The target is the iron donor protein CyaY from Buchnera aphidicola: MNILKFHKIVDELMFTIEDKLDNYCSNIDIDYEIQYHTMTITFYNKNKIIINRQESLKQIWLATKQNGYHFKYKKKEWICDKYKDNIWNILTNTFLIETNELIIFQKNI

The starting design is a 75-residue minibinder: NNEPPLTGEEQIRLEIRGAEIHPRLEAKVASGEASSAAEAAADLSDDERRALRAVLRLYGPSDDELVRSLQRLLQ

Here is the predicted structure of the unmutated complex.
Amino acid sequence: MNILKFHKIVDELMFTIEDKLDNYCSNIDIDYEIQYHTMTITFYNKNKIIINRQESLKQIWLATKQNGYHFKYKKKEWICDKYKDNIWNILTNTFLIETNELIIFQKNI
Amino acid sequence: NNEPPLTGEEQIRLEIRGAEIHPRLEAKVASGEASSAAEAAADLSDDERRALRAVLRLYGPSDDELVRSLQRLLQ
């Protein structure tokens, strides 16, 4: 995977996440900001999710209060080798923990 | 040695900082400003060295000569 394709695939992921947050932020106290390659999501309880696109390794790095994750793009999925789980499940579970709301993150159609 | 374990967030932030440092060192070598990994890394602070070490561990075995040299230097 070349760098241009990496950024295109990551742009699609980030757009999906932002769209979900935009549709939900008006009804819950979640804030997010994007600074260059990093998105920071801040929950009402002040816990954060940090998502960083890492072009040199062609990975997405994600931090929650509890864990750090390194995702590689495999078979059209962002997979964390340590936990053998995809980024959508990590986001969905983290939001359930932090907000007590089931907000399903998933790839757009 | 006596440092508490890093949280997941602290580890990722450290790795991000290291990833920002690495291209600066590549540029120094590519331009000829530095002739070695040691010379490229000479001006890094202790905190910057710690961050670079963290990201270099994620590279693992590498065919890149600069990466290998930095891994040995900072190990």

The site lies mostly on the target's β-strands. Binder helix 1 lays Ile12, Glu15, Ile16 and Ala19 around target Trp61, with Glu15 also hydrogen bonding to target His70, while its Glu9 and Arg13 rest on target Ile50. From binder helix 3, Val55 and Leu58 meet the same tryptophan, and Tyr59 leans on target Leu57.

All structures and binding effects here are computed, and would need experiments to confirm them. Each step edits the best design so far, called the parent.

The first step puts aspartate in place of binder Thr7, and per the model this probably boosts affinity. The residue sits in the loop before helix 1 and only grazes target Lys65 in either form. A negative charge near that lysine may help, and aspartate often stabilizes the start of a helix, but no new contact explains the gain. Asp7 is carried forward.

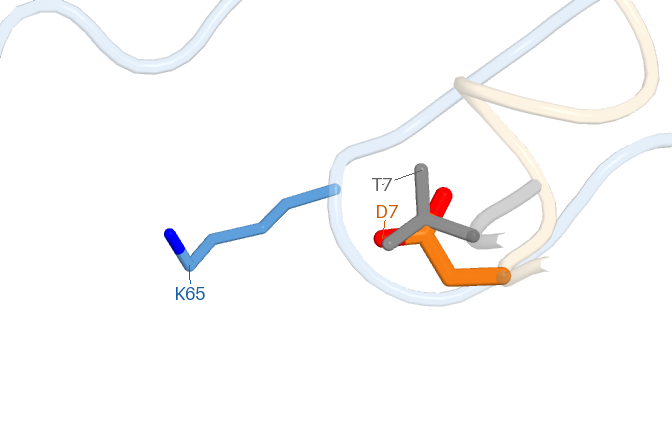
Aspartate in place of binder Thr7 near target Lys65, with the old side chain in gray, the new one in orange and target residues in blue. Throughout, dashed lines are the polar contacts of just the one model drawn; only those that persist from model to model count as bonds in the text.

With methionine in place of binder Leu58, the parent is predicted to remain the better binder by far. This helix 3 leucine touches target Leu57, Trp61 and His70, and methionine lets go of Leu57. Binder Ile16 also loses target Trp61, and binder Tyr59 loses the hydrogen bond it makes to target Ser56 in the parent. The longer, more flexible chain seems to unsettle its neighbors.

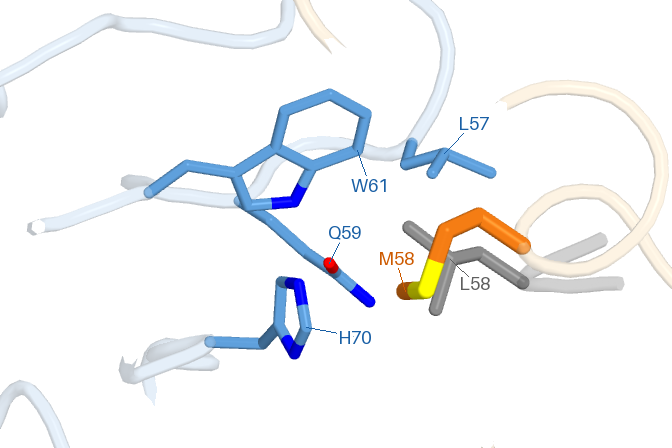
Methionine in place of binder Leu58, with target Leu57, Trp61 and His70.

Tryptophan in place of binder Glu15 appears to compromise predicted binding severely. The glutamate lies against target Trp61 and His70 and hydrogen bonds to the histidine, whereas the variant cannot be placed reliably on the target. Losing that polar partner could be responsible, as could the added bulk.

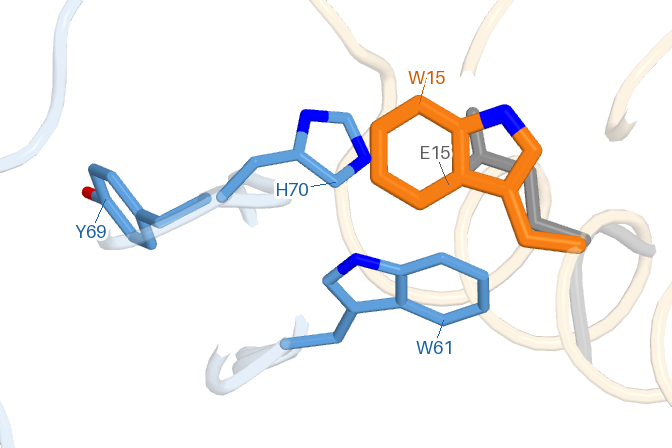
Tryptophan in place of binder Glu15, overlaid on the parent's pose beside target Trp61, Tyr69 and His70.

The next step combines valine in place of binder Ile12 with methionine in place of Leu58, and the pair compromises computed affinity. The shorter valine keeps target Gly68 and His70 but no longer reaches Trp61 or Ala63, and methionine again misses target Leu57. Other contacts shift, including a new hydrogen bond from binder Tyr59 to target Gln54. The setback is milder than with methionine alone, so valine cannot simply be blamed.

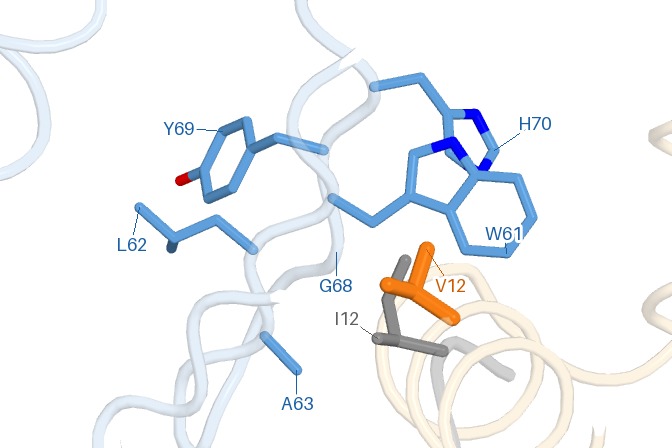
Valine in place of binder Ile12, with target Trp61, Ala63, Gly68 and His70.

With leucine in place of binder Ala19, the modelled interaction suffers badly. Alanine's methyl group sits directly on target Trp61, and the leucine variant has no dependable bound structure. There is probably too little room between helix 1 and the ring for a larger side chain.

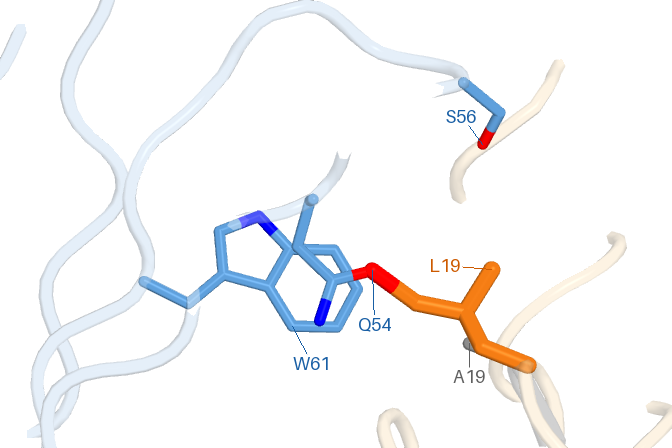
Leucine in place of binder Ala19, with target Gln54, Ser56 and Trp61.

Per the model, tyrosine in place of binder Glu9 probably raises affinity. Where glutamate touches target Ile50 and Ala63, tyrosine spreads across target Lys48, Ala63, Thr64 and Lys65 and hydrogen bonds to the backbone of Lys48. Next door, binder Gly8 gains a backbone-to-backbone hydrogen bond with target Lys65. A broad ring with a polar tip seems to anchor the start of helix 1, outweighing the contacts lost between binder Ile12 and target His70 and between binder Arg13 and target Ile50. Tyr9 joins Asp7 in the parent.

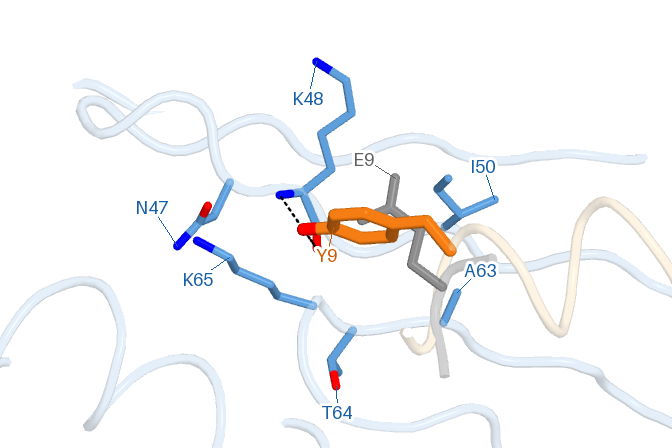
Tyrosine in place of binder Glu9, with target Lys48, Ile50, Ala63, Thr64 and Lys65.

If isoleucine goes in place of binder Glu15, the parent is expected to be much the stronger binder. Isoleucine's side chain cannot hydrogen bond to target His70, and no convincing pose emerges. Since it is far smaller than tryptophan, bulk alone is unlikely to explain the trouble here.

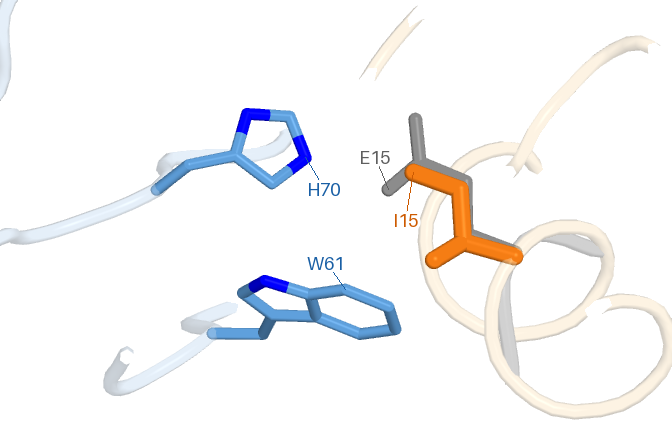
Isoleucine in place of binder Glu15, overlaid on the parent's pose beside target Trp61 and His70.

Leucine in place of binder Ile16, together with glutamate in place of Tyr59, appears to weaken predicted binding greatly. The contacts do not show why: position 16 still meets target Asn52 and Trp61, and position 59 still meets target Leu57. Altered branching beside the tryptophan or a charge against the target's leucine could each be costly, and this step cannot separate them.

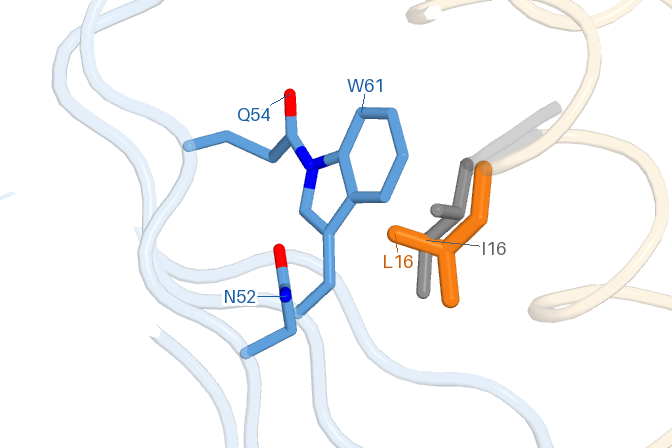
Leucine in place of binder Ile16, with target Asn52, Gln54 and Trp61.

Tyrosine in place of binder Glu15 sharply compromises computed affinity. Glutamate's fit against target Trp61 and His70 gives way to an uncertain placement of the binder. Tyrosine can form hydrogen bonds, but a neutral hydroxyl at the end of a rigid ring is apparently no substitute for the carboxylate.

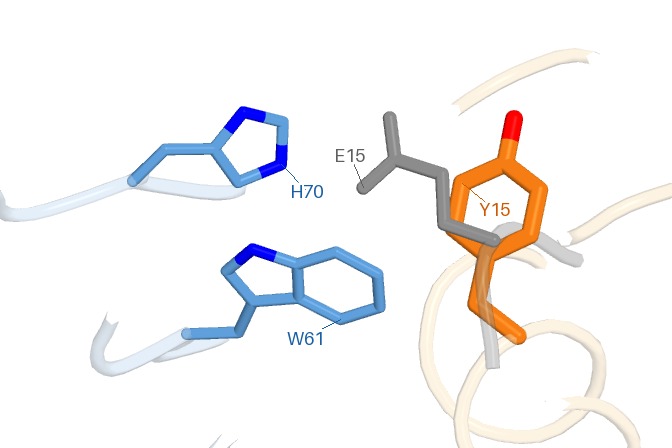
Tyrosine in place of binder Glu15, with target Trp61 and His70.

With threonine in place of binder Tyr9, the predicted interaction suffers heavily, and the variant finds no trustworthy pose. Threonine keeps a hydroxyl, but is probably too short to reach the backbone of target Lys48 or to cover target Ala63, Thr64 and Lys65 as the ring does.

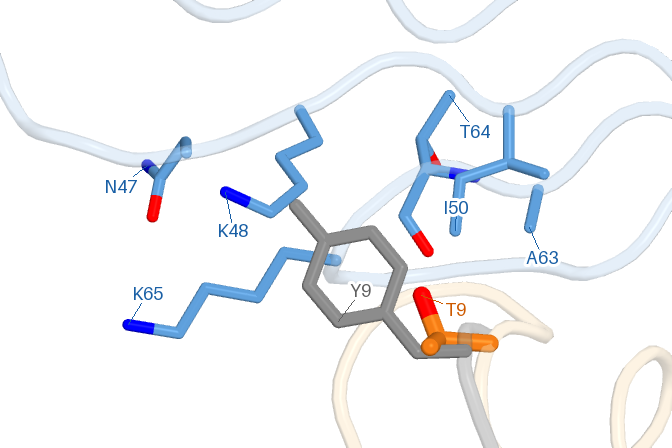
Threonine in place of binder Tyr9, overlaid on the parent's pose beside target Lys48, Ala63, Thr64 and Lys65.

Per the model, asparagine in place of binder Leu58 probably lowers affinity a great deal. Asparagine stays against target His70 and even adds a hydrogen bond to it, but gives up leucine's contact with target Trp61. The polar bond seems a poor trade for nonpolar packing, and the methionine result suggests that shape matters too.

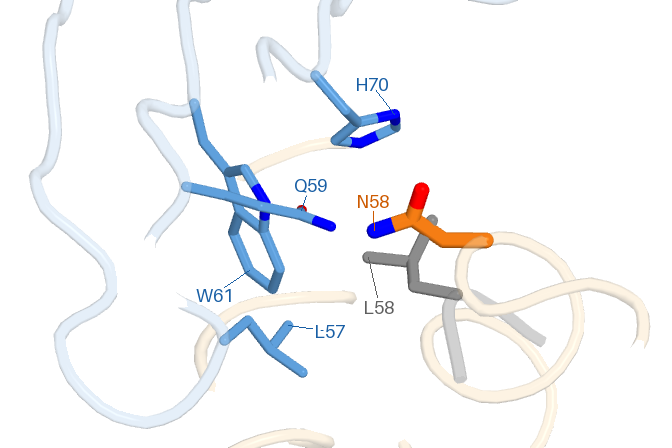
Asparagine in place of binder Leu58, with target Leu57, Trp61 and His70.

With phenylalanine in place of binder Glu15, the parent is predicted to stay far ahead. An aromatic ring might in principle stack on target Trp61 or His70, yet no reliable complex forms in the model. As with the earlier replacements here, the carboxylate that bonds to the histidine is gone.

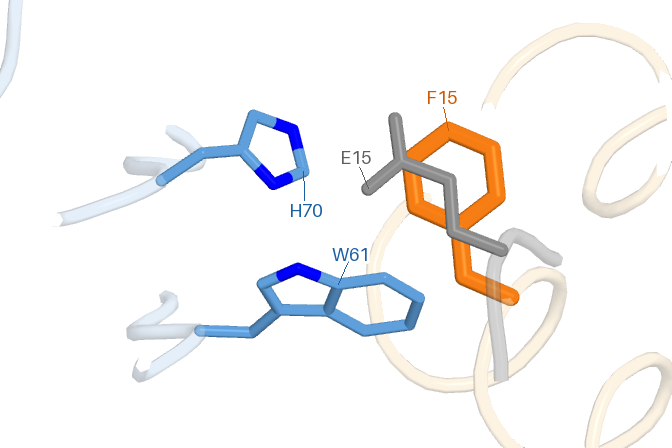
Phenylalanine in place of binder Glu15, with target Trp61 and His70.

Glutamate in place of binder Arg13, paired with aspartate in place of Pro61, appears to boost predicted binding. Position 13 on helix 1 only brushes target Ile50 before and after, and position 61, in a loop, makes no lasting contact. Binder Ile12 even loses its touch on target Leu62, so contacts do not explain the gain. The extra negative charge may suit a site bordered by lysines, though neither edit can be credited alone. Both are carried forward.

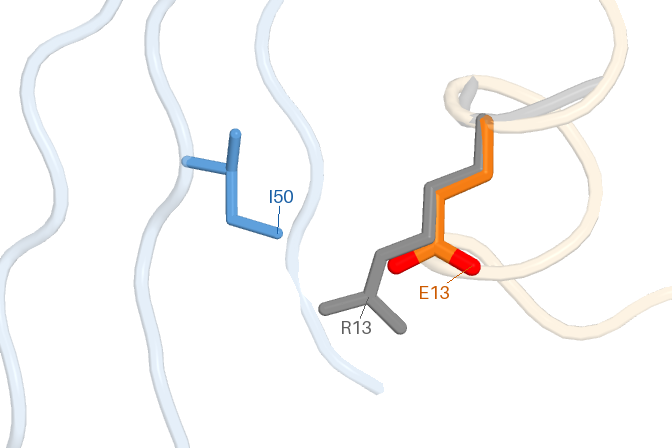
Glutamate in place of binder Arg13, with target Ile50.

Arginine in place of binder Lys28 leaves computed affinity about where it was. The edit preserves the positive charge at a spot on helix 1 where neither side chain engages the target consistently. The parent keeps its lysine.

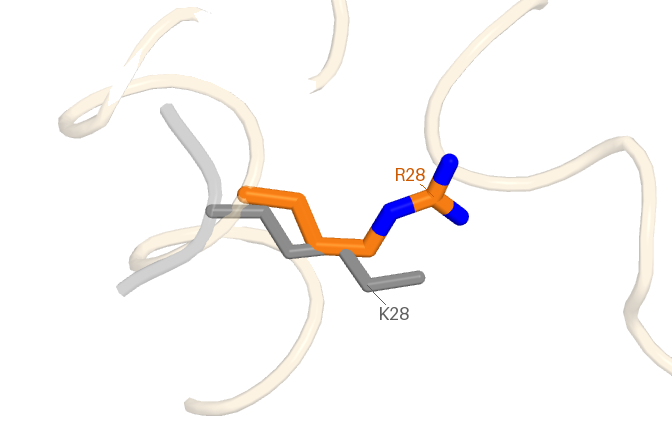
Arginine in place of binder Lys28, with no target residue near enough to draw.

With lysine in place of binder Glu15, the modelled interaction suffers greatly. Lysine still lies against target Trp61 and His70 and still hydrogen bonds to the histidine, so the contacts alone give no warning. The charge is reversed, however. Taken with the neutral replacements, this suggests that the position needs glutamate's negative charge or its particular hydrogen-bonding geometry.

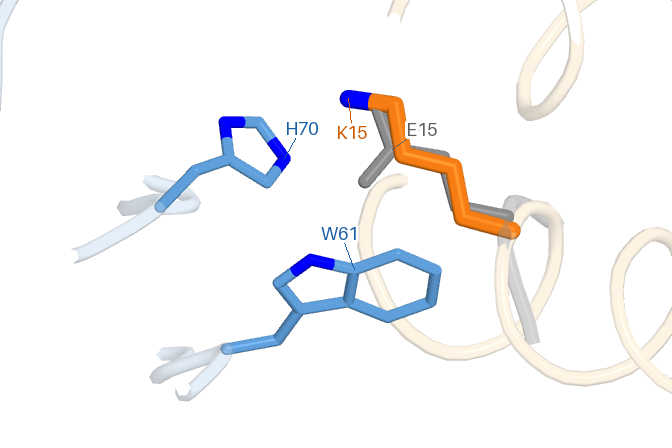
Lysine in place of binder Glu15, with target Trp61 and His70.

Per the model, tyrosine in place of binder Gln11 with leucine in place of Ile12 probably lowers affinity. Glutamine skims target Gly68 and His70, while tyrosine finds no regular partner. Leucine keeps target Trp61 and Ala63 but trades Gly68 for Ile50. Binder Tyr9 gains contact with target Ile50 and a hydrogen bond to the backbone of target Lys65, apparently not enough to compensate. Either edit could be responsible.

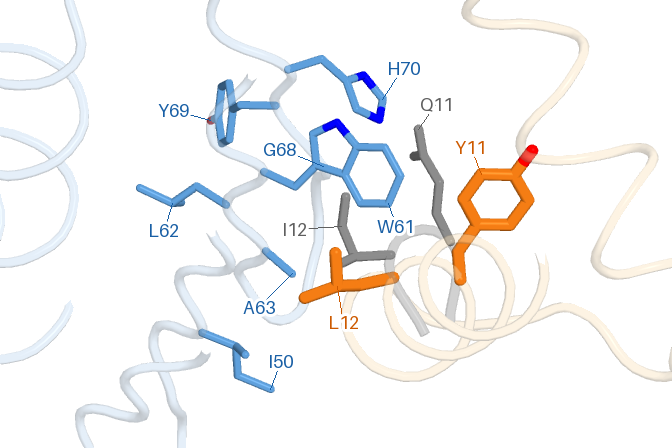
Leucine in place of binder Ile12 and tyrosine in place of Gln11, with target Ile50, Trp61, Ala63, Gly68 and His70.

If arginine goes in place of binder Ile12 and histidine in place of Tyr59, the variant is expected to roughly match the parent. Arginine leaves target Trp61 and Gly68, keeps Ala63, and picks up Ile50 and a hydrogen bond to Asn52. Histidine stays on target Leu57 but lacks tyrosine's hydrogen bond to target Ser56. Meanwhile, binder Ile16 loses target Asn52, and binder Tyr9 bonds to the backbone of target Lys65. Gains and losses may cancel, and neither edit is kept.

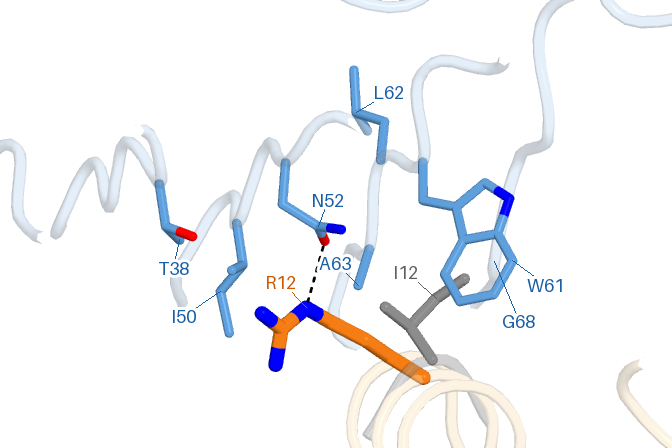
Arginine in place of binder Ile12, with target Ile50, Asn52, Trp61, Ala63 and Gly68.

The best design overall carries Asp7, Tyr9, Glu13 and Asp61. Its interface is modelled with confidence, and it is predicted to bind far better than the starting design.

Its sequence is: NNEPPLDGYEQIELEIRGAEIHPRLEAKVASGEASSAAEAAADLSDDERRALRAVLRLYGDSDDELVRSLQRLLQ

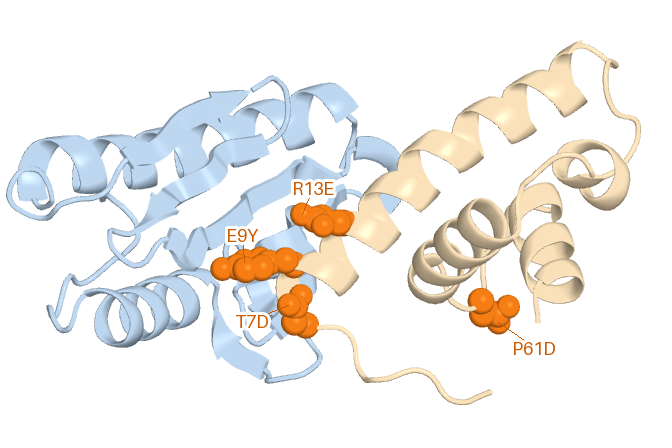
The final complex, with the target in pale blue, the binder in pale orange and side chains that differ from the start as orange spheres.

The predictions favor a binder that surrounds target Trp61 with closely fitted nonpolar side chains: Ile12, Ile16 and a small Ala19 from helix 1, and Val55 and Leu58 from helix 3. Beside that cluster, they favor binder Glu15 bonded to target His70. At one edge, binder Tyr9 reaches the backbone of target Lys48, while the backbones of binder Gly8 and Tyr9 pair with those of target Lys65 and Thr64. At the other, binder Tyr59 meets target Ser56 and Leu57. Acidic residues at the binder's periphery also seem welcome, and its positions 12 and 59 allow some latitude, at least as an arginine and histidine pair.

In the binder, the predictions argue against aromatic, aliphatic or positive replacements for Glu15, extra bulk at Ala19, a short side chain at position 9, and a more flexible or polar substitute for Leu58.